The target is a putative pre-16S rRNA nuclease from a Candidatus Saccharibacteria bacterium, possibly a single domain of it.

Target sequence: MTQREYILGIDYGAQRVGVAVAHEVARLPRPLQTLKNDGSLMQQLEVLVNQESVARIVVGVPRNMDGSSSEQSSACEAFANELGGRVDVPVQTFDETLSSVEAEAALKRIGKPYSKPDIDAMAASLILERYITEGANA

Starting nanobody, numbered sequentially along the chain: EVQLQASGGGLVQPGGSLRLSCAASGITFSDYWMSWYRQAPGKQREVVATISIVGYAFYQDSVEGRFTISRDMAKNTVYLQMNSLKPEDTAVYFCNAYELGKSGNEYWGQGTQVTVSS

The two are predicted to dock like this:
């Protein structure tokens, strides 16, 4: 019997996709990895869903300050819809305004060396932190 | 108004212990990454320990295993327990609050001096 106990968080970008995980019960998000946004992306995500025992996926959607959509928010929604057709777990969107500046600020406060791909994975982890604290109707 | 008040510094011999406290007002920890920084004379301010909004702790390599960051949600206070102190830990220690999702909103407490001397 396979138990699915993790939430996968995604920071979708035009060139790179940041990925993070958090256990449903422990609720401690961590960055997992950064994937190249190329023709293999969906296959890699399908593999991650199985390998990490994922129960559901959260895709961050950045919106304008007035709540309106942008080209990036539309791209994130289209990505979430396509992913939902590829995997057998729920895929939802989560409105957030986190930036690479905030992700890098968090990495600086961790105090360890990091590279540019680490910023993308951290952004995904922060999406999960926000989702857990704001969106979990507990 | 956000205010951070750090205390607990002092003079201690090598191998000794101190506990720093940072009492916060005007914030709740659910929105803030809380950190301890230190600045030695002639050096740049550096992060020592950080606790995320979900309570996950991170440490500078030189203090890991010796220092513990924690928080008391009821007292709205962040602590830094410093054990096995070394002369190189001598610095002014600062409490920091970073508001996640608010475009770099950041608050600093006044420093508290820690001196480790034989």
């Amino acid at each position: 019997m396979t138990q699915r106990e993790y939430i996968l968080g995604i920071d979708y970008g035009a060139q790179r996709v940041g990925v993070a995980v958090a256990h449903e019960v422990a609720r401690l998000p961590r960055p997992l990895q950064t994937l190249k946004n190329d023709g293999s992306l969906m296959q890699q995500l399908e593999v991650l869903v199985n390998q990490e025992s994922v129960a559901r996926i959260v895709v961050g959607v950045p919106r304008n300050m007035d709540g309106s959509s942008s080209e990036q928010s539309s791209a994130c929604e289209a990505f979430a819809n396509e992913l939902g057709g590829r995997v057998d777990v729920p895929v939802q969107t989560f409105d957030e305004t986190l930036s690479s500046v905030e992700a890098e600020a968090a990495l600086k406060r961790i105090g360890k060396p990091y590279s540019k791909p680490d910023i993308d994975a951290m952004a995904a982890s922060l999406i999960l932190e926000r989702y857990i604290t704001e969106g979990a109707n507990a | 108004e956000v205010q951070l008040q750090a205390s607990g510094g002092g003079l201690v011999q090598p191998g000794g212990s101190l506990r720093l406290s940072c009492a916060a007002s005007g914030i709740t920890f659910s929105d803030y990454w809380m950190s301890w920084y230190r600045q030695a004379p002639g050096k740049q301010r550096e992060v020592v320990a950080t606790i995320s909004i979900v309570g996950y702790a991170f440490y500078q390599d030189s203090v890991e295993g010796r220092f513990t960051i924690s928080r008391d949600m009821a007292k709205n206070t962040v602590y830094l327990q410093m054990n096995s102190l070394k002369p190189e830990d001598t610095a002014v220690y600062f409490c920091n609050a970073y508001e996640l999702g608010k475009s770099g909103n950041e608050y600093w407490g006044q420093g508290t001096q820690v001196t480790v001397s034989s």

All structures and outcomes below are computed predictions, and none has been tested experimentally.

## Variant 1: F58V

In the starting nanobody, F58 of CDR2 rests against target I110. Mutating it to valine is expected to hurt binding badly.

No reliable pose emerges for this variant. Valine is still hydrophobic but much shorter, so it may fail to reach I110.

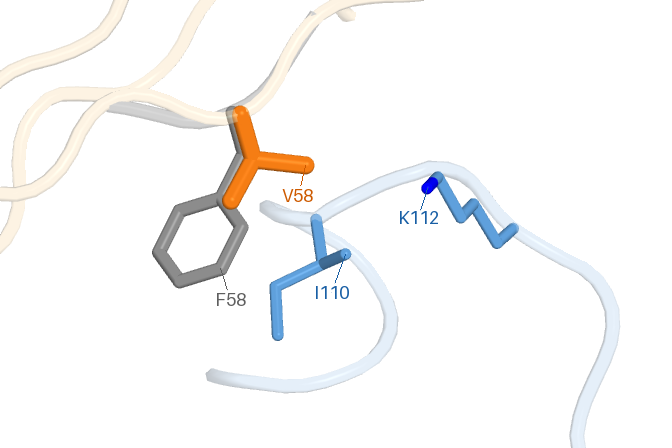
F58V overlaid on the earlier pose near target I110 and K112, with the old side chain in gray, the new one in orange and target residues in blue. In every panel, a dashed line is a polar contact in that particular model; the description keeps to bonds found in a majority of the models.

## Variant 2: G101D

G101 in CDR3 only grazes target T97, L98 and E102. With aspartate here, computed binding drops sharply.

The complex cannot be modelled with confidence. A carboxylate is plausibly a poor neighbor for the target's nonpolar L98 and acidic E102.

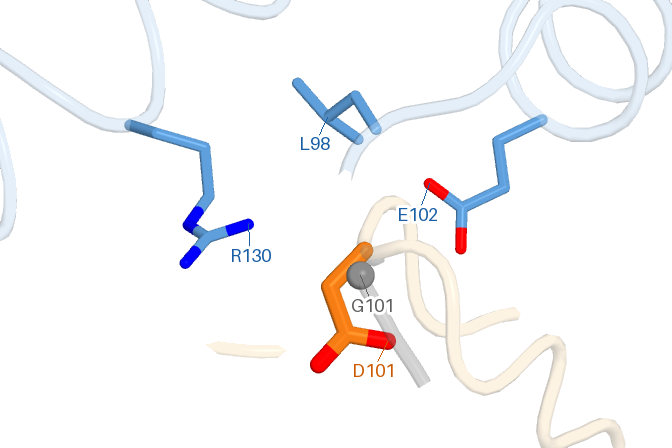
G101D superimposed on the earlier pose, with target L98, E102 and R130.

## Variant 3: Y98E

Y98, also in CDR3, lies against the target's helical residues A105 and R109. Glutamate in its place is predicted to destabilize the complex severely.

The binder's placement becomes uncertain. Glutamate could in principle pair with R109, but losing the ring's nonpolar surface probably matters more.

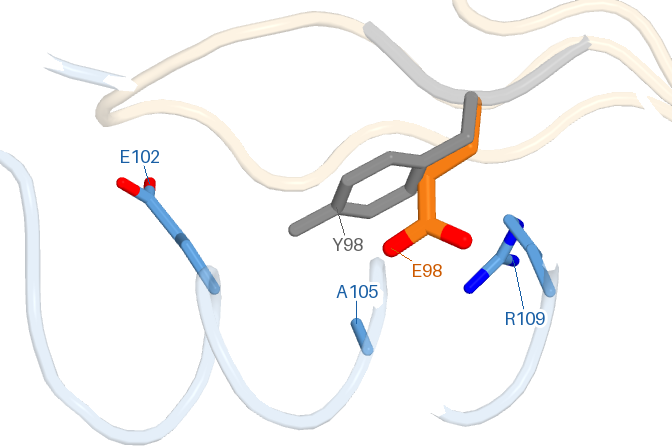
Y98E overlaid on the earlier pose beside target E102, A105 and R109.

## Variant 4: G101F

This mutation puts phenylalanine at CDR3's G101, which has only glancing contact with target T97, L98 and E102. It is predicted to improve binding, and the variant becomes the current lead.

The pose shifts, and F101 settles against target L98, L126, E129 and R130, while binder L100 gives up L98 and R130. The ring likely covers nonpolar surface that glycine leaves open, including the carbon stems of the charged residues.

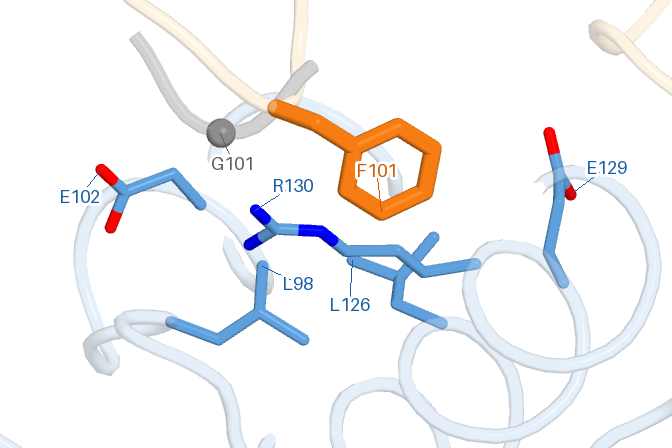
G101F among target L98, E102, L126, E129 and R130.

## Variant 5: S52M and L100I

In the current lead, S52 of CDR2 brushes target E129, and L100 of CDR3 contacts target L126. Mutating them to methionine and isoleucine has a positive predicted effect, and both mutations are carried forward.

The pose moves again. M52 meets target P29 and E129, and I100 adds target A106 to its L126 contact. Binder V54 now packs with P29 and hydrogen-bonds to E129 through its backbone. Closer packing may explain the gain, but neither mutation can be credited separately.

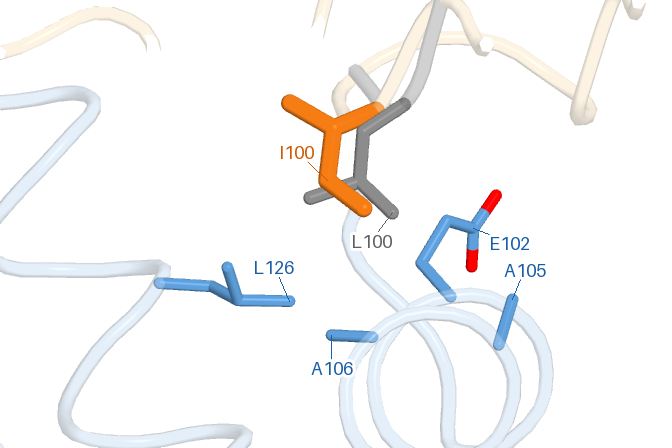
L100I with target E102, A105, A106 and L126.

## Variant 6: S35R

S35 in CDR1 makes marginal contact with target R109. Arginine here is predicted to impair binding heavily.

There is no dependable pose to inspect. A long, positive side chain could both crowd and repel R109.

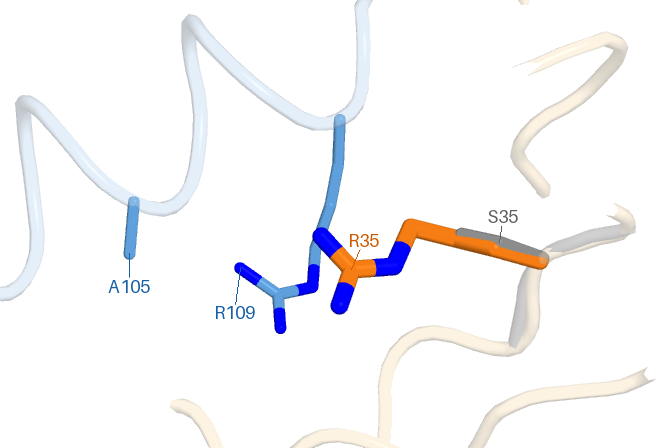
S35R placed on the earlier pose near target A105 and R109.

## Variant 7: Y98L

Leucine replaces CDR3's Y98, which sits on target A105 and R109. Computed binding is essentially unchanged, so the current lead keeps tyrosine.

The leucine retains both contacts and takes over target A106 from binder I100. Binder W33 and I53 gain packing with target E129, and binder N96 hydrogen-bonds to R109. A sizeable nonpolar side chain seems sufficient here, even without a ring.

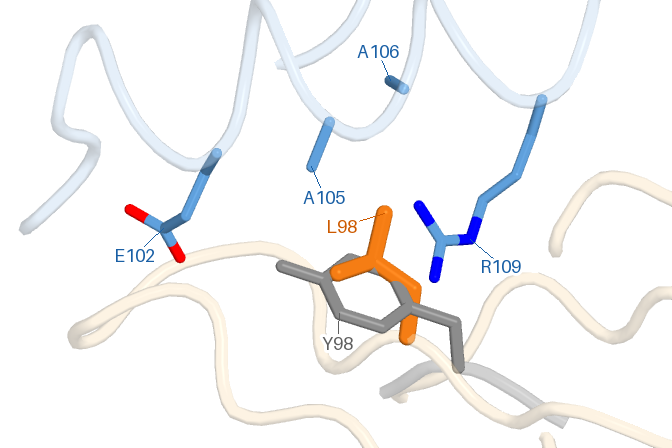
Y98L next to target E102, A105, A106 and R109.

## Variant 8: Y98R

The same tyrosine, in contact with target A105 and R109, now becomes arginine. The predicted effect is strongly negative.

No trustworthy pose results. Repulsion from R109 may contribute, but since glutamate also fares poorly, the site probably disfavors charge of either sign.

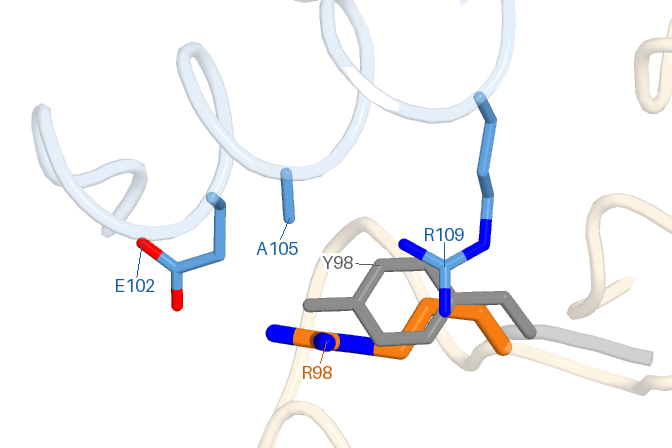
Y98R with target E102, A105 and R109.

## Variant 9: V54P and Y59M

Two CDR2 residues change, to proline and methionine. V54 packs with target P29 and E129 and hydrogen-bonds to E129 through its backbone, while Y59 skims target K112. The pair is expected to hurt binding substantially.

P54 keeps the packing but loses the hydrogen bond, and M59 stays at the fringe of K112. Binder W33 and F101 add packing with target E129 and L98, respectively. Proline's lack of a backbone NH is a likely cause, though Y59M may share the blame.

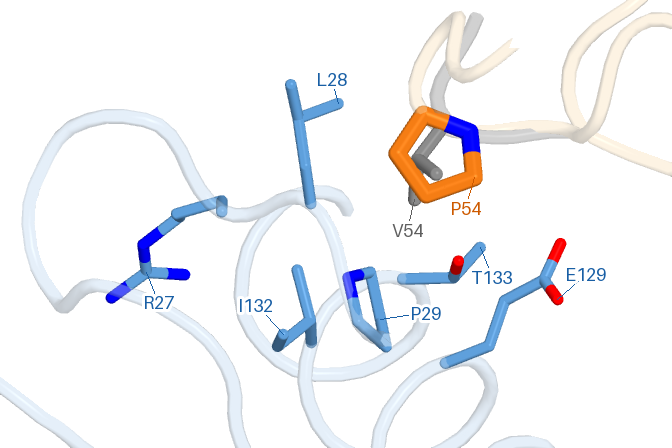
V54P surrounded by target R27, L28, P29, E129, I132 and T133.

## Variant 10: S103L

S103 in CDR3 lightly touches target E102. Leucine here has a roughly neutral predicted effect and is not retained.

L103 finds no consistent partner on the target, so its extra surface probably goes unused. Elsewhere, binder W33 gains packing with target E129 and binder V54 loses target P29.

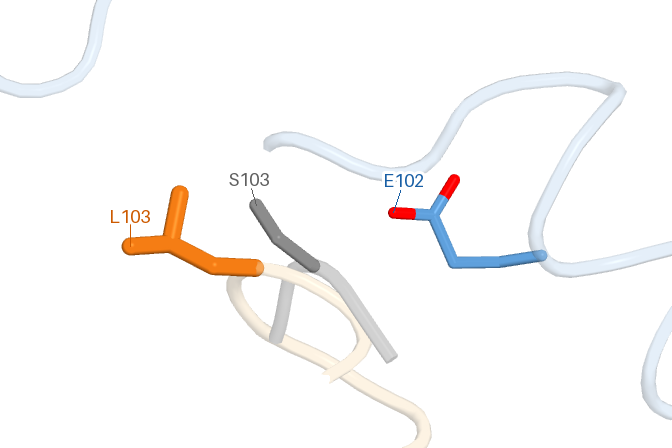
S103L near target E102.

## Variant 11: M52R

M52 in CDR2 lies against target P29 and E129. On mutation to arginine, computed binding goes down steeply.

R52 forms a salt bridge with E129 and hydrogen-bonds to target S125 and the P29 backbone. However, its packing with P29 disappears, as does binder V54's backbone bond to E129. The new polar contacts may not repay these losses and the cost of stripping water from a charge.

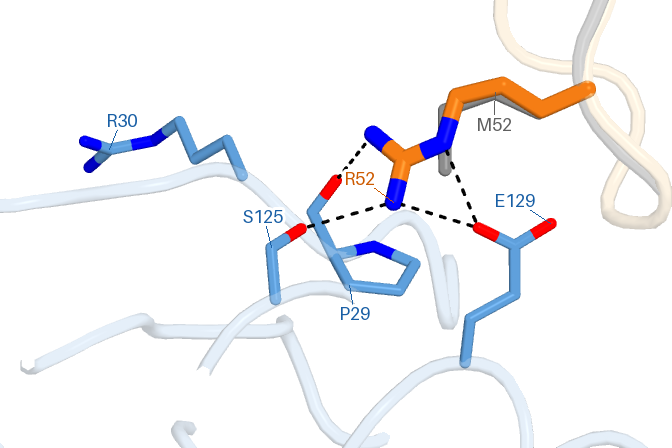
M52R with target P29, R30, S125 and E129.

## Variant 12: F58Y

Tyrosine adds a hydroxyl to F58, the CDR2 ring that leans on target I110. This is expected to help binding, and the variant takes over as the current lead.

Y58 keeps the I110 contact that valine may be too short to make. No new interaction appears, so the contacts do not explain the gain.

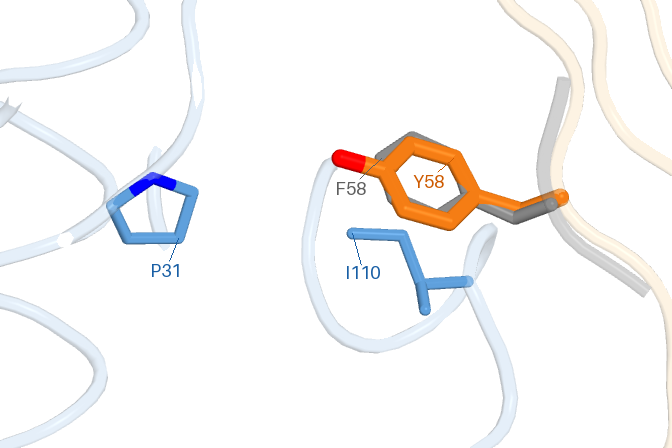
F58Y beside target P31 and I110.

## Variant 13: Y56E

Y56 in CDR2 rests on L28, in a loop of the target. Glutamate here is predicted to destabilize the complex markedly.

The pose shifts, and E56 forms a salt bridge with target K108 instead. Binder I53 loses its packing with target T133, while binder F101 picks up target L98. The ion pair seems a poor exchange for CDR2's nonpolar contacts.

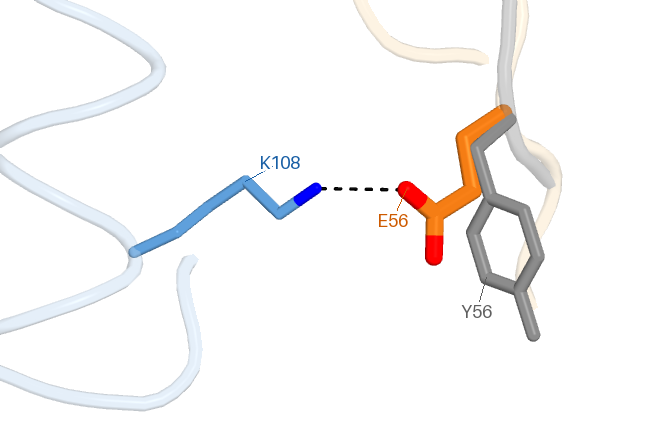
Y56E with target K108, the old binder overlaid on the new pose.

## Variant 14: Y58V and I100F

Y58 of CDR2, which contacts target I110, becomes valine, and I100 of CDR3, which contacts target A106 and L126, becomes phenylalanine. Together they are predicted to impair binding severely.

The pose is unreliable. Valine at 58 is already damaging in variant 1 and could account for this result, so the effect of I100F remains unknown.

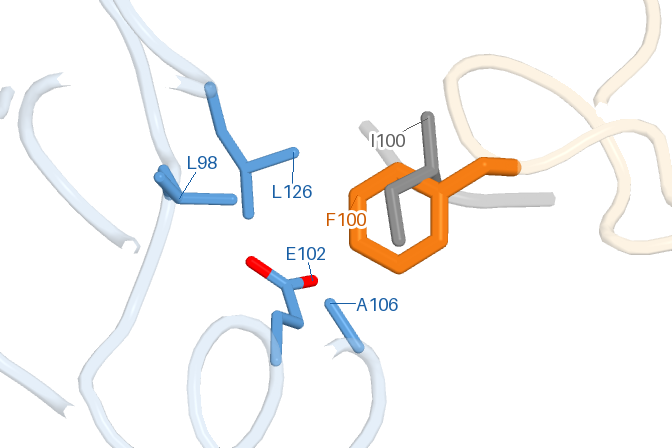
I100F with target L98, E102, A106 and L126.

## Variant 15: Y98H

Histidine offers a different ring at CDR3's Y98, against target A105 and R109. Computed binding falls a long way.

H98 packs with R109 and hydrogen-bonds to it, but loses A105. Since leucine holds A105 and is tolerated, this smaller, more polar ring probably supplies too little hydrophobic cover.

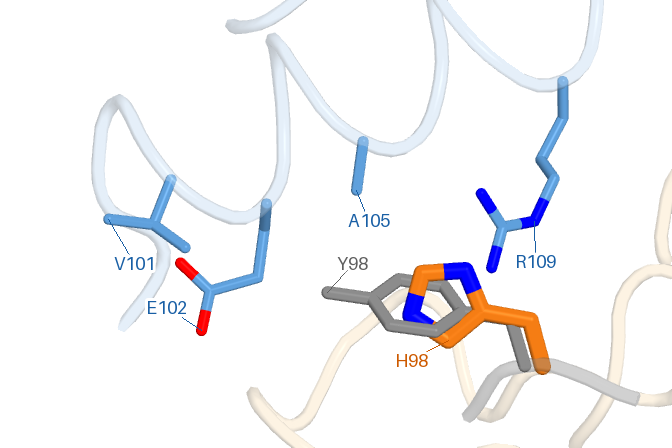
Y98H near target V101, E102, A105 and R109.

## Variant 16: Y98T

Threonine takes the place of CDR3's Y98 and its packing with target A105 and R109. The predicted effect is large and negative.

T98 makes only a hydrogen bond to R109. As with histidine, that bond apparently cannot substitute for nonpolar contact.

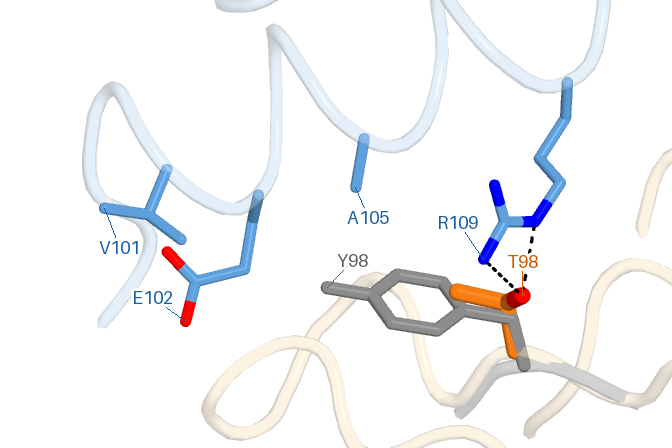
Y98T alongside target V101, E102, A105 and R109.

## Variant 17: F101I

In the current lead, F101 of CDR3 spans target L126, E129 and R130. Changing it to isoleucine is expected to hurt binding considerably.

I101 reaches only R130, and binder V54 loses target L28. Hydrophobicity alone seems insufficient here, where the breadth of a ring probably matters.

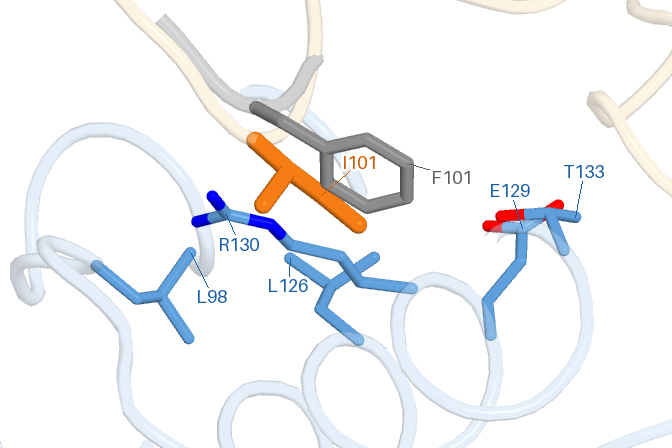
F101I among target L98, L126, E129, R130 and T133.

## Variant 18: I53R

I53 in CDR2 packs with target T133 and hydrogen-bonds to target E129 through its backbone. Arginine here is predicted to destabilize the complex greatly.

R53 keeps those contacts and adds a hydrogen bond to T133 and salt bridges with target E129 and E134. Yet binder V54 loses its packing and backbone bond with E129, and binder I100 loses target A106. As at position 52, arginine may win its contacts at its neighbors' expense.

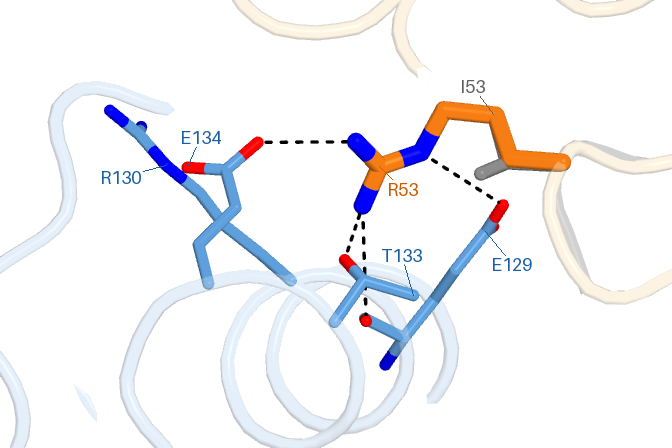
I53R with target E129, R130, T133 and E134.

## What the predictions favor

The best design is variant 12, which carries S52M, F58Y, L100I and G101F. Its interface is modelled with confidence, and its predicted binding is far better than the starting nanobody's.

Final sequence: EVQLQASGGGLVQPGGSLRLSCAASGITFSDYWMSWYRQAPGKQREVVATIMIVGYAYYQDSVEGRFTISRDMAKNTVYLQMNSLKPEDTAVYFCNAYEIFKSGNEYWGQGTQVTVSS

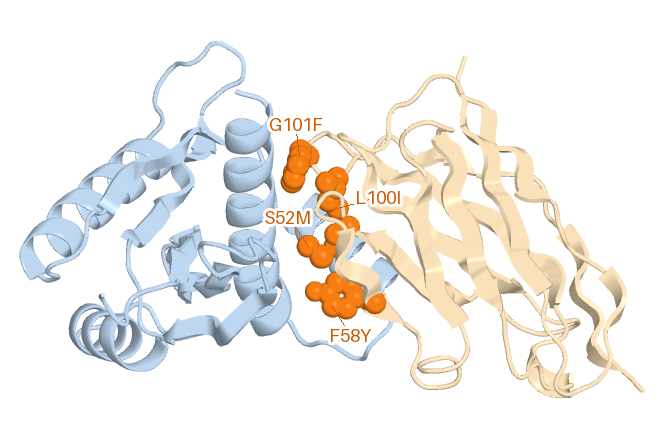
The final complex, with the target in pale blue, the binder in pale orange and side chains that differ from the start as orange spheres.

The predictions favor uncharged packing across the target's helices, including the stems of R109, E129 and R130. In CDR3, position 101 prefers phenylalanine over target L126, E129 and R130, next to I100 on target A106 and L126. Position 98 needs a sizeable hydrophobic side chain, tyrosine or leucine, against target A105 and R109.

In CDR2, position 58 favors an aromatic ring on target I110, with tyrosine ahead of phenylalanine. Binder M52, I53, V54 and Y56 together cover target L28, P29, E129 and T133, and the backbones of I53 and V54 hydrogen-bond to E129.

Other binder contacts in the final model are untested by mutation. W33 packs with target A106 and L126 and hydrogen-bonds to E129. V47, T50 and E106 engage target R109 through packing, a hydrogen bond and a salt bridge, and D61 pairs with target K112.

The predictions disfavor the charges tried at binder positions 35, 52, 53, 56, 98 and 101, even where a salt bridge forms. They also argue against smaller polar residues at 98, small branched replacements for the rings at 58 and 101 and, less certainly, proline at 54.